A nanobody against a hemerythrin-like domain: worked problems in interface design

One lysine stands out on this target. It is the only lysine in the site, at one edge of a surface that mixes greasy helix faces with several acids and histidines, and the starting nanobody meets it with acidic and polar side chains. The target is a hemerythrin-like domain-containing protein from a Gammaproteobacteria bacterium; the binder is a nanobody of 120 residues. No measured affinities support anything below: structures and rankings alike are computed.

Target sequence: MAYFKWEADLDVYVEKMNDQHKHLIGLMETLYQVNESGSGKEAVIDAVKNLMDYVVIHFRDEEAHMEAINFHGVEAHKQIHQHLLDDLNKFAKDFVVGDEKKLSGEFMAFLSLWINVHIVAIDTKYSADD
Starting nanobody sequence: EVQLVESGGGLVQAGGSLRLSCAASGFTGSLFMSYWYRQAPGKEREWVAAIDPKDYEAYADSVKGRFTISRDNSKNTVYLQMNSLKPEDTAVYYCNVDILIGRYRTGDYWGQGTQVTVSS

Structure prediction before any mutation:
């Protein structure tokens, strides 16, 4: 059973955002499986880099969409996105330079909370028109 | 039924301070994203501050350094500490919250507002 999985209650009824969320969840599941399988630190680092690269793209696209629809909360979300990116980058850098071969439970909890929280917050503020 | 009640508004001299509260009730669950907005007479509602479940804070440029958003999850209450108040801060202040129920579903809930008047 997948640790990170798409479920129907994550549907934001915007196909592009759902597609990006599904891809993001897939990258997080890949990271989880690589981290648990004992595939080695290099494989974990690669999975983290793939996730981080996509997070940057996803946030950029979300912010552009918020601007296009004149969402009043766009500045709040830009600031919160930057905080999330800073913390994600800090966790990743600490892992790269550290001696651990697996990501910590703290980092995995951060990812789990972040994904569920972020998808939900965005849904309530810009994509729910019905 | 979910209810949000803002309080703490009033009349204050320029340079003074006020602390607004927004108490959420009538649900099982917890606060998620919480925002403060304000609306001055004849103006559109504008965003002031936000706080998320990780206590990440965000502020409009016009209030940065003077206002502080915070929350107390044990009371389902969001706060706005307003210092160094200016006449330009005069407005009705509204809280807006997302409420996390169970694994996931939120509602977008607004309070009725509290008046803040800053005299020169």
């Amino acid at each position: 059973m997948a640790y990170f999985k798409w479920e129907a209650d994550l549907d934001v009824y915007v196909e592009k955002m759902n597609d990006q969320h599904k891809h993001l969840i897939g990258l997080m599941e890949t990271l989880y499986q690589v981290n648990e399988s004992g595939s080695g630190k290099e494989a974990v680092i690669d999975a983290v880099k793939n996730l981080m690269d996509y997070v940057v793209i996803h946030f950029r696209d979300e912010e552009a969409h918020m601007e296009a629809i004149n969402f009043h909360g766009v500045e709040a979300h830009k600031q919160i996105h930057q905080h999330l990116l800073d913390d994600l980058n800090k966790f990743a850098k600490d892992f790269v330079v550290g001696d651990e071969k697996k990501l910590s439970g703290e980092f995995m909890a951060f990812l789990s909370l972040w994904i569920n929280v972020h998808i939900v917050a965005i849904d309530t503020k810009y994509s729910a028109d019905d | 039924e979910v209810q949000l009640v803002e309080s703490g508004g009033g009349l204050v001299q320029a340079g003074g301070s006020l602390r607004l509260s927004c108490a959420a009730s009538g649900f099982t669950g917890s606060l998620f994203m919480s925002y403060w907005y304000r609306q001055a007479p004849g103006k559109e509602r504008e965003w002031v501050a936000a706080i998320d479940p990780k206590d990440y804070e965000a502020y409009a440029d016009s209030v940065k350094g003077r206002f502080t958003i915070s929350r107390d999850n044990s009371k389902n209450t969001v706060y706005l500490q307003m210092n160094s108040l200016k006449p330009e801060d005069t407005a009705v202040y509204y809280c807006n919250v997302d409420i996390l129920i169970g694994r996931y579903r939120t509602g977008d809930y607004w309070g009725q507002g509290t008046q803040v008047t800053v005299s020169s």

Numbering runs sequentially along each chain. The lysine is the target's K125. In the starting model it forms salt bridges with the binder's D98 and D108 and a hydrogen bond with N96, all in CDR3. Also in CDR3, R103 pairs with the target's E7. In CDR2, Y56 lies against the target's I80, H83, L84 and D87 and hydrogen-bonds to D87. In CDR1, F32 covers V117 and A121. This starting design is the first reference. A mutant that ranks higher replaces it; otherwise the reference stays.

Problem 1. The design D52V/R105S changes two loops. D52, in CDR2, rests against the target's I80, while R105, in CDR3, has no steady target contact. What do a greasy residue at 52 and a short polar one at 105 do?

Solution. Predicted binding is weaker, and the reference stays. V52 keeps I80 and adds V117, while S105 still touches nothing steadily. Elsewhere, M33 trades I80 for A121, A58 loses A76, and the binder's D61 comes near the target's E75, a pairing of like charges that may cost something. The two mutations are not separated, so neither can be blamed alone.

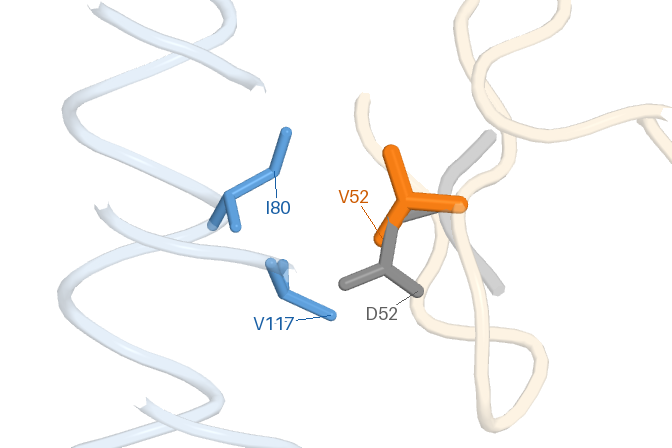
Close-up of D52V, with the old side chain in gray, the new one in orange and the target's I80 and V117 in blue. Each close-up shows one of several predicted models, with close polar atoms joined by dashes; the description keeps to bonds found in a majority of the models.

Problem 2. Both mutations in R103N/D108Y fall in CDR3, and both replace a charged residue. In the reference, R103 forms a salt bridge with the target's E7, and D108 forms one with K125. Can neutral side chains stand in?

Solution. The design ranks lower, so the reference is unchanged. The model does not settle on a placement for either new side chain, which leaves no new contacts to read. A likely reason is that neither asparagine nor tyrosine carries the charge needed to restore a salt bridge, though the share of each mutation is unknown.

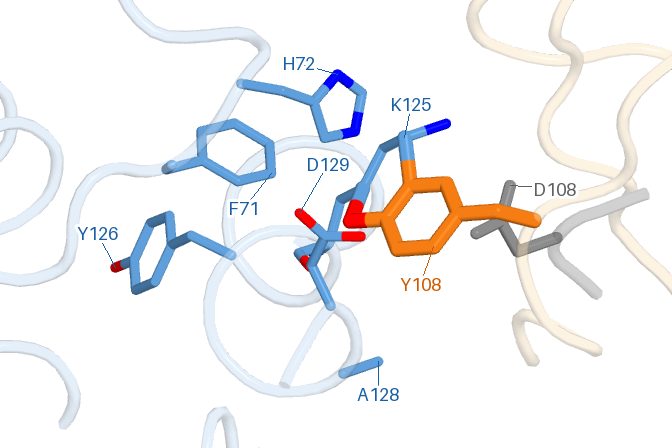
Close-up of D108Y, with the target's F71, H72, K125, Y126, A128 and D129 drawn.

Problem 3. Y104, in CDR3, sits against the target's V120. The design Y104W exchanges one aromatic side chain for a larger one. Does the extra surface matter?

Solution. Hardly: the two rank about level, and the reference stays. W104 leaves V120 and lies against D9, L10 and N116 instead. One set of contacts seems to be traded for another of similar worth, as might be expected when one aromatic replaces another.

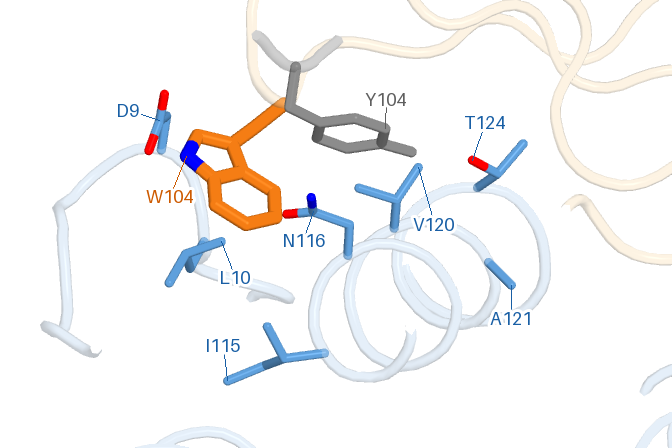
Close-up of Y104W, with the target's D9, L10, I115, N116, V120, A121 and T124 drawn.

Problem 4. The design Y56F/Y104W brings back the tryptophan and adds a mutation in CDR2. Y56 touches the target's I80, H83, L84 and D87 and hydrogen-bonds to D87; Y104 still contacts V120. What happens when Y56 gives up its hydroxyl in this setting?

Solution. Predicted binding is far weaker, and the reference holds. Neither new side chain is placed reliably. Since Y104W alone is roughly neutral, suspicion falls on Y56F, or on the pair acting together. Phenylalanine keeps the ring but cannot make the side-chain hydrogen bond to D87, which may be the costly part.

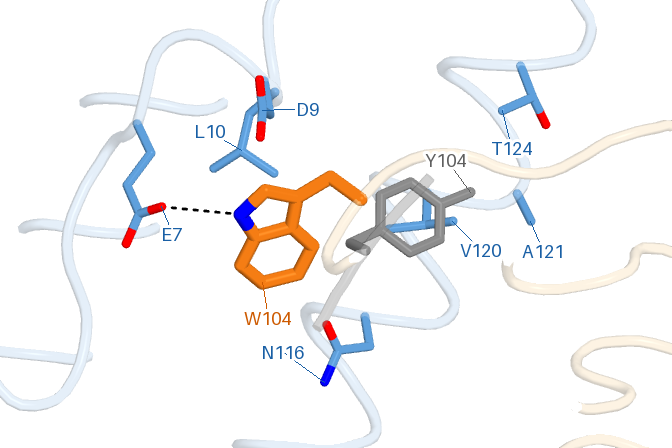
Close-up of Y104W in the double mutant, with the target's E7, D9, L10, N116, V120, A121 and T124 drawn.

Problem 5. F32, in CDR1, packs against the target's V117 and A121. The design F32L replaces the aromatic ring with a smaller aliphatic side chain. Is the ring needed?

Solution. It appears not: F32L ranks higher and becomes the reference. L32 now meets V120. Around it, M33 reaches H77, Y35 reaches H72, and Y37 hydrogen-bonds to the backbone of H72, while Y104 gives up V120. A smaller greasy residue may suit this aliphatic patch and let its neighbors settle closer.

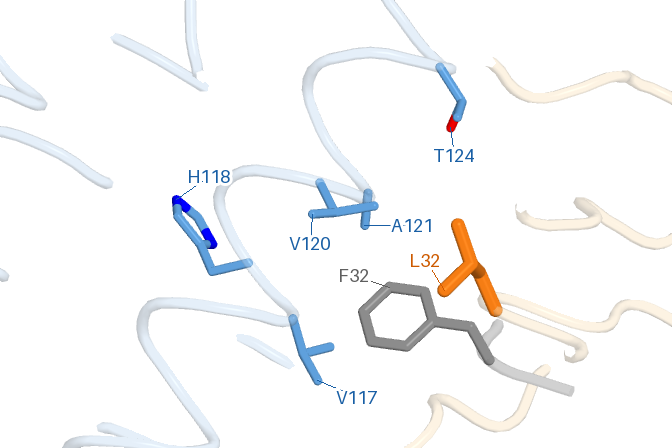
Close-up of F32L, with the target's V117, H118, V120, A121 and T124 drawn.

Problem 6. On the F32L reference, the design A58L/R103N enlarges a CDR2 residue and neutralizes a CDR3 one. A58 sits on the target's A76 and Q79; R103 now contacts D9 and forms a salt bridge with it. How does the pair fare?

Solution. It ranks far lower, and F32L remains the reference. The model gives no dependable position for L58 or N103. Added bulk at 58 and lost charge at 103 are both plausible causes, and this design cannot tell them apart.

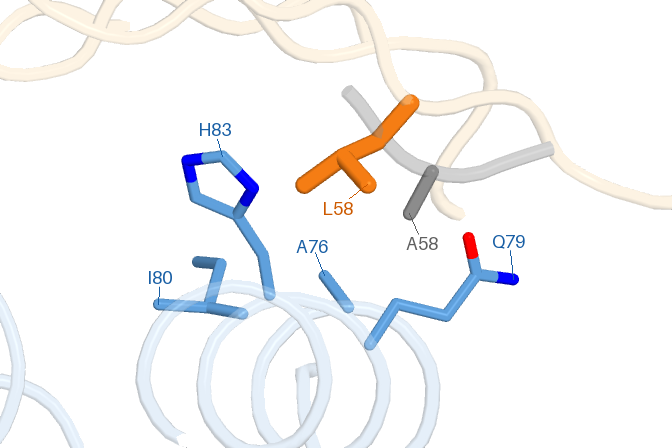
Close-up of A58L in the double mutant, with the target's A76, Q79, I80 and H83 drawn.

Problem 7. K54, in CDR2, lies along the target's F110 and L113. The design K54L removes its positive charge and leaves a purely greasy side chain. Which does this surface prefer?

Solution. Leucine, according to the prediction: binding is stronger, and F32L/K54L is the new reference. L54 keeps L113, adds W114 and V117, and gives up F110; M33 also loses H77. The neighborhood is greasy, so an uncharged aliphatic side chain probably fits it better than lysine.

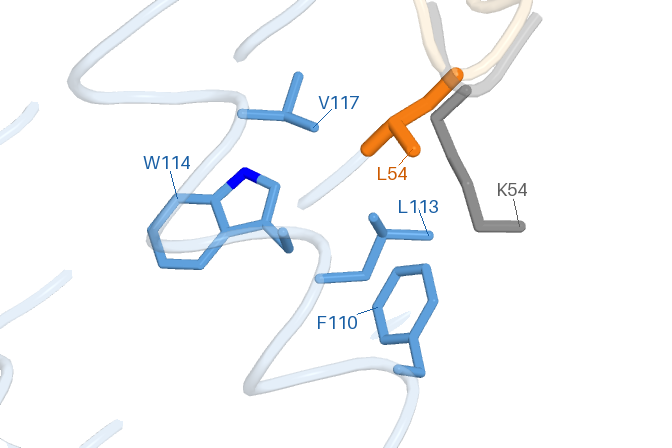
Close-up of K54L, with the target's F110, L113, W114 and V117 drawn.

Problem 8. A50, at the start of CDR2, only grazes the target's A76. The design A50F puts a large aromatic ring there. Is there room to gain contact?

Solution. Predicted binding is far weaker, and the reference does not move. F50 has no trustworthy placement, so its contacts cannot be described. The likeliest explanation is size: phenylalanine is much bulkier than the alanine it replaces.

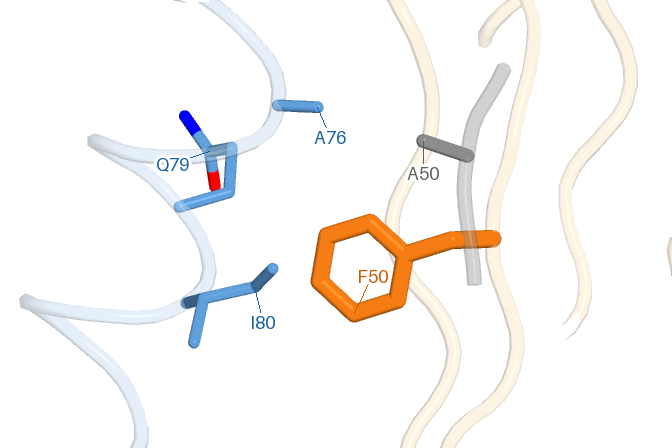
Close-up of A50F, with the target's A76, Q79 and I80 drawn.

Problem 9. In the current reference, L32 touches the target's A121. The design L32N keeps a similar size but makes the side chain polar. Does that change the ranking?

Solution. There is no real difference, and leucine stays in the reference. N32 still touches A121. Meanwhile R103 forms a salt bridge with E7 and a hydrogen bond with N116, and D98 loses its packing on K125. The new polar contacts of R103 may offset what a polar residue gives up on a greasy patch.

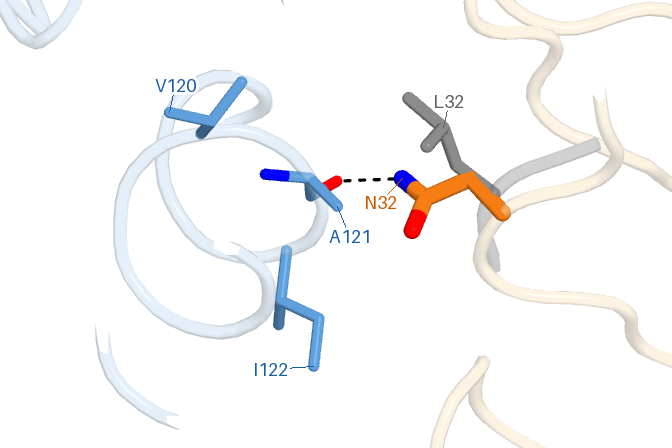
Close-up of L32N, with the target's V120, A121 and I122 drawn.

Problem 10. The design Y56R/R103P changes CDR2 and CDR3 together. Y56 holds I80, H83, L84 and D87, including its hydrogen bond to D87, while R103 packs on D9 and forms a salt bridge with it. Can an arginine facing D87 make up for the rest?

Solution. Not in this combination, which ranks far lower; the reference stays. R56 does gain a salt bridge with D87 and keeps H83, but I80 and L84 are lost. P103 has no steady contact. Y104 gains L10, while D52 loses I122, D98 loses its packing on K125, and R105 loses T124. The new charge pair seems too little to cover these losses, whose shares remain unresolved.

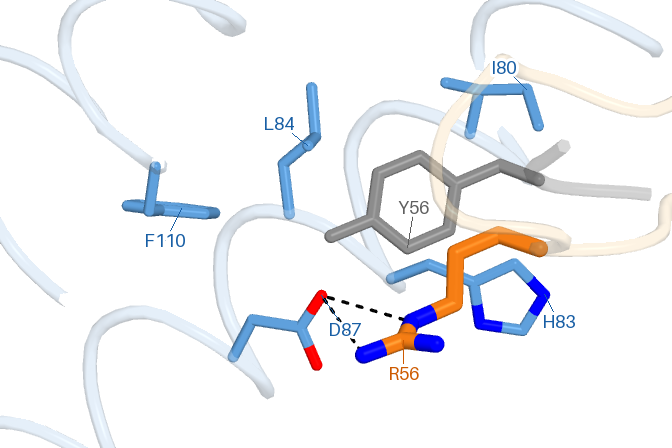
Close-up of Y56R, with the target's I80, H83, L84, D87 and F110 drawn.

Problem 11. The design A58L now stands alone on the F32L/K54L reference. A58 again contacts the target's A76 and Q79. What does the larger side chain do without a change at 103?

Solution. The design ranks far lower, so the reference is kept. L58 is not placed with confidence. A58L is therefore enough by itself for a large predicted loss, which probably accounts for much of the earlier double mutant's result. Leucine's extra bulk is the simplest explanation.

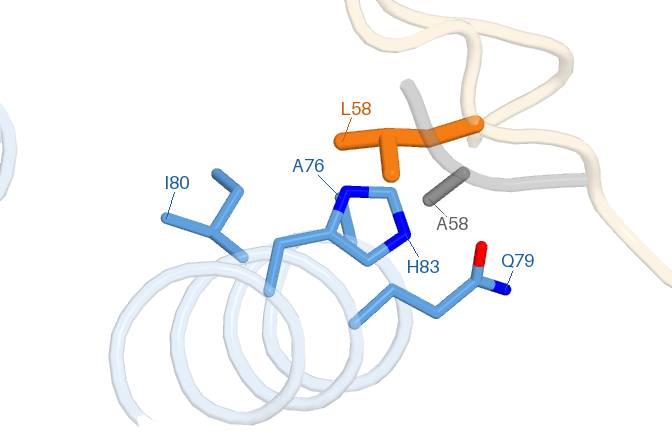
Close-up of A58L on its own, with the target's A76, Q79, I80 and H83 drawn.

Problem 12. Y59, in CDR2, meets the target's Q79 through a hydrogen bond from its own backbone. The design Y59D swaps a large aromatic side chain for a small acid. How much does the side chain count?

Solution. Little, it seems: the ranking is about even and the reference stays. D59 keeps the same backbone hydrogen bond, which does not depend on the side chain. Elsewhere, M33 gains H77, D52 loses I122, and D108 loses its salt bridge with K125.

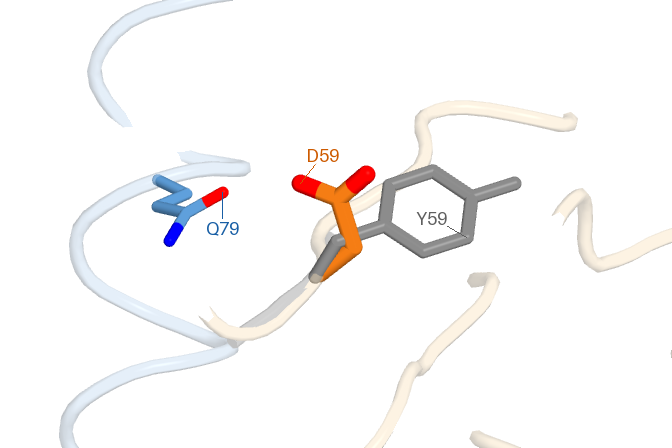
Close-up of Y59D, with the target's Q79 drawn.

Problem 13. L31, in CDR1, has no steady contact with the target. The design L31I replaces it with a residue of the same size and greasiness. Is any effect visible?

Solution. Nothing notable: predicted binding is essentially unchanged, and the reference stands. I31 makes no steady contact either, and the only listed difference is that D52 loses I122. A near-identical side chain away from the target would be expected to matter little.

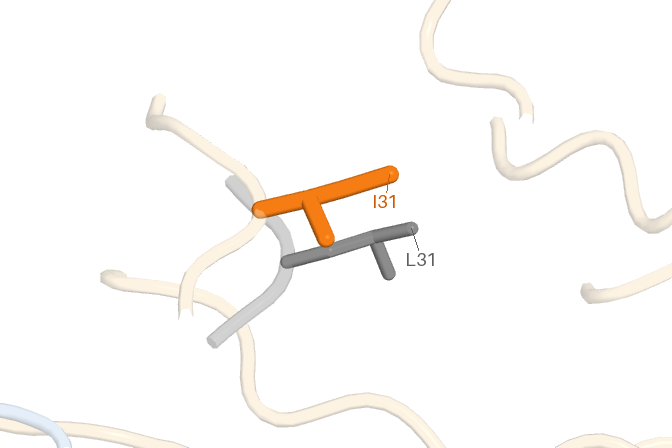
Close-up of L31I, where no target residue is close enough to be drawn.

Problem 14. The design L32V/G107S trims the CDR1 residue that touches A121 and gives CDR3 a small polar side chain where glycine has no steady contact. What do the two do together?

Solution. The pair ranks higher and becomes the reference. V32 touches both V120 and A121, and S107 just reaches T124. M33 gains H77 and Y104 gains D9, while R103 switches its salt bridge from D9 to E7; D52 loses I122 and D98 loses its packing on K125. Compact valine may suit the patch well, but the credit cannot be divided between the two mutations.

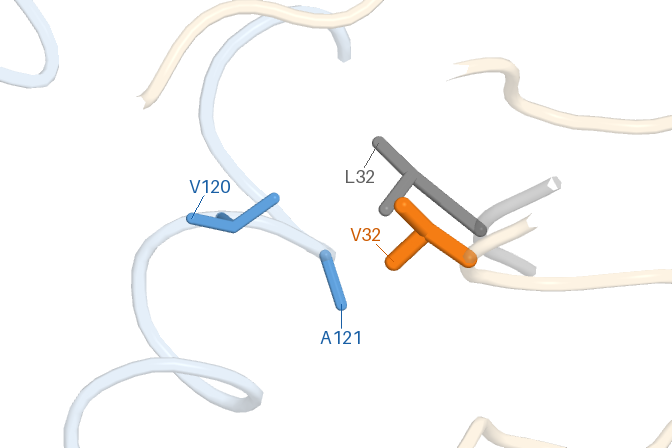
Close-up of L32V, with the target's V120 and A121 drawn.

Problem 15. Y56 still spans I80, H83, L84 and D87 and hydrogen-bonds to D87. The design Y56E puts an acid there, with no other mutation. How does the site respond?

Solution. Predicted binding is weaker, and the reference stays. E56 keeps only H83 and lies near D87, where two negative charges should repel. The whole pose shifts: V32 exchanges V120 for V117, M33 exchanges H77 for I122, P53 gains L113, and Y35 loses its hydrogen bond to H77.

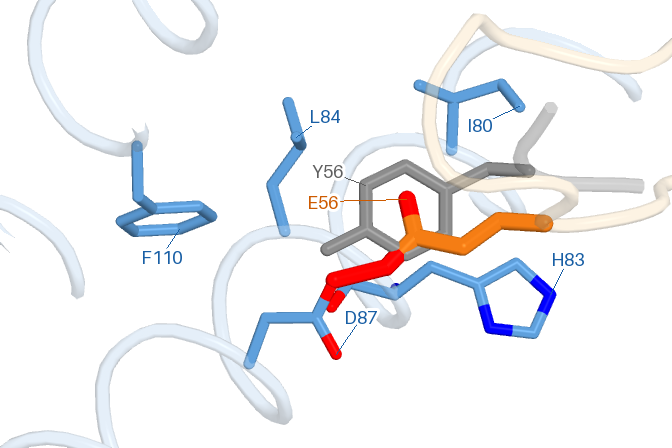
Close-up of Y56E, with the target's I80, H83, L84, D87 and F110 drawn.

The best design overall is therefore F32V/K54L/G107S relative to the start. It ranks far higher than the starting nanobody, and its modelled interface is confident.

Final nanobody sequence: EVQLVESGGGLVQAGGSLRLSCAASGFTGSLVMSYWYRQAPGKEREWVAAIDPLDYEAYADSVKGRFTISRDNSKNTVYLQMNSLKPEDTAVYYCNVDILIGRYRTSDYWGQGTQVTVSS

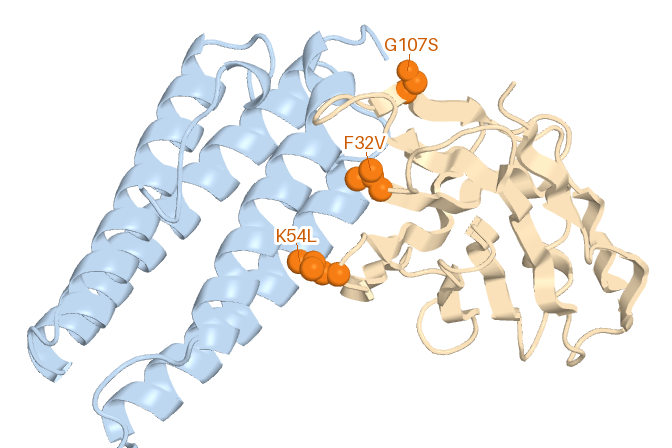
The whole final complex, with the target in pale blue, the binder in pale orange and the side chains that differ from the start as orange spheres.

What does this target want from a binder? The predictions favor a tyrosine at 56, where a ring meets I80, H83 and L84 and a hydrogen bond reaches D87. Every replacement there ranks lower, though only glutamate is tested alone. They favor an uncharged aliphatic residue at 54, against L113 and W114, and a compact aliphatic one at 32, against V120 and A121. Position 32 is forgiving, since asparagine matches leucine, and valine's gain comes together with G107S.

Positions 50 and 58 call for alanine: a larger side chain at either one brings a large predicted loss. At the charged edge, D98 pairs with K125 and R103 with E7 in the final model. Keeping arginine at 103 looks prudent, but its replacements are always tested beside another mutation. An aromatic at 104 is favored, with tyrosine and tryptophan about equal. Positions 31 and 59 tolerate the single changes tried. What to avoid, then, is bulk beside A76 and Q79, an acid facing D87, and the loss of charged partners for E7 and K125 without a separate test of each.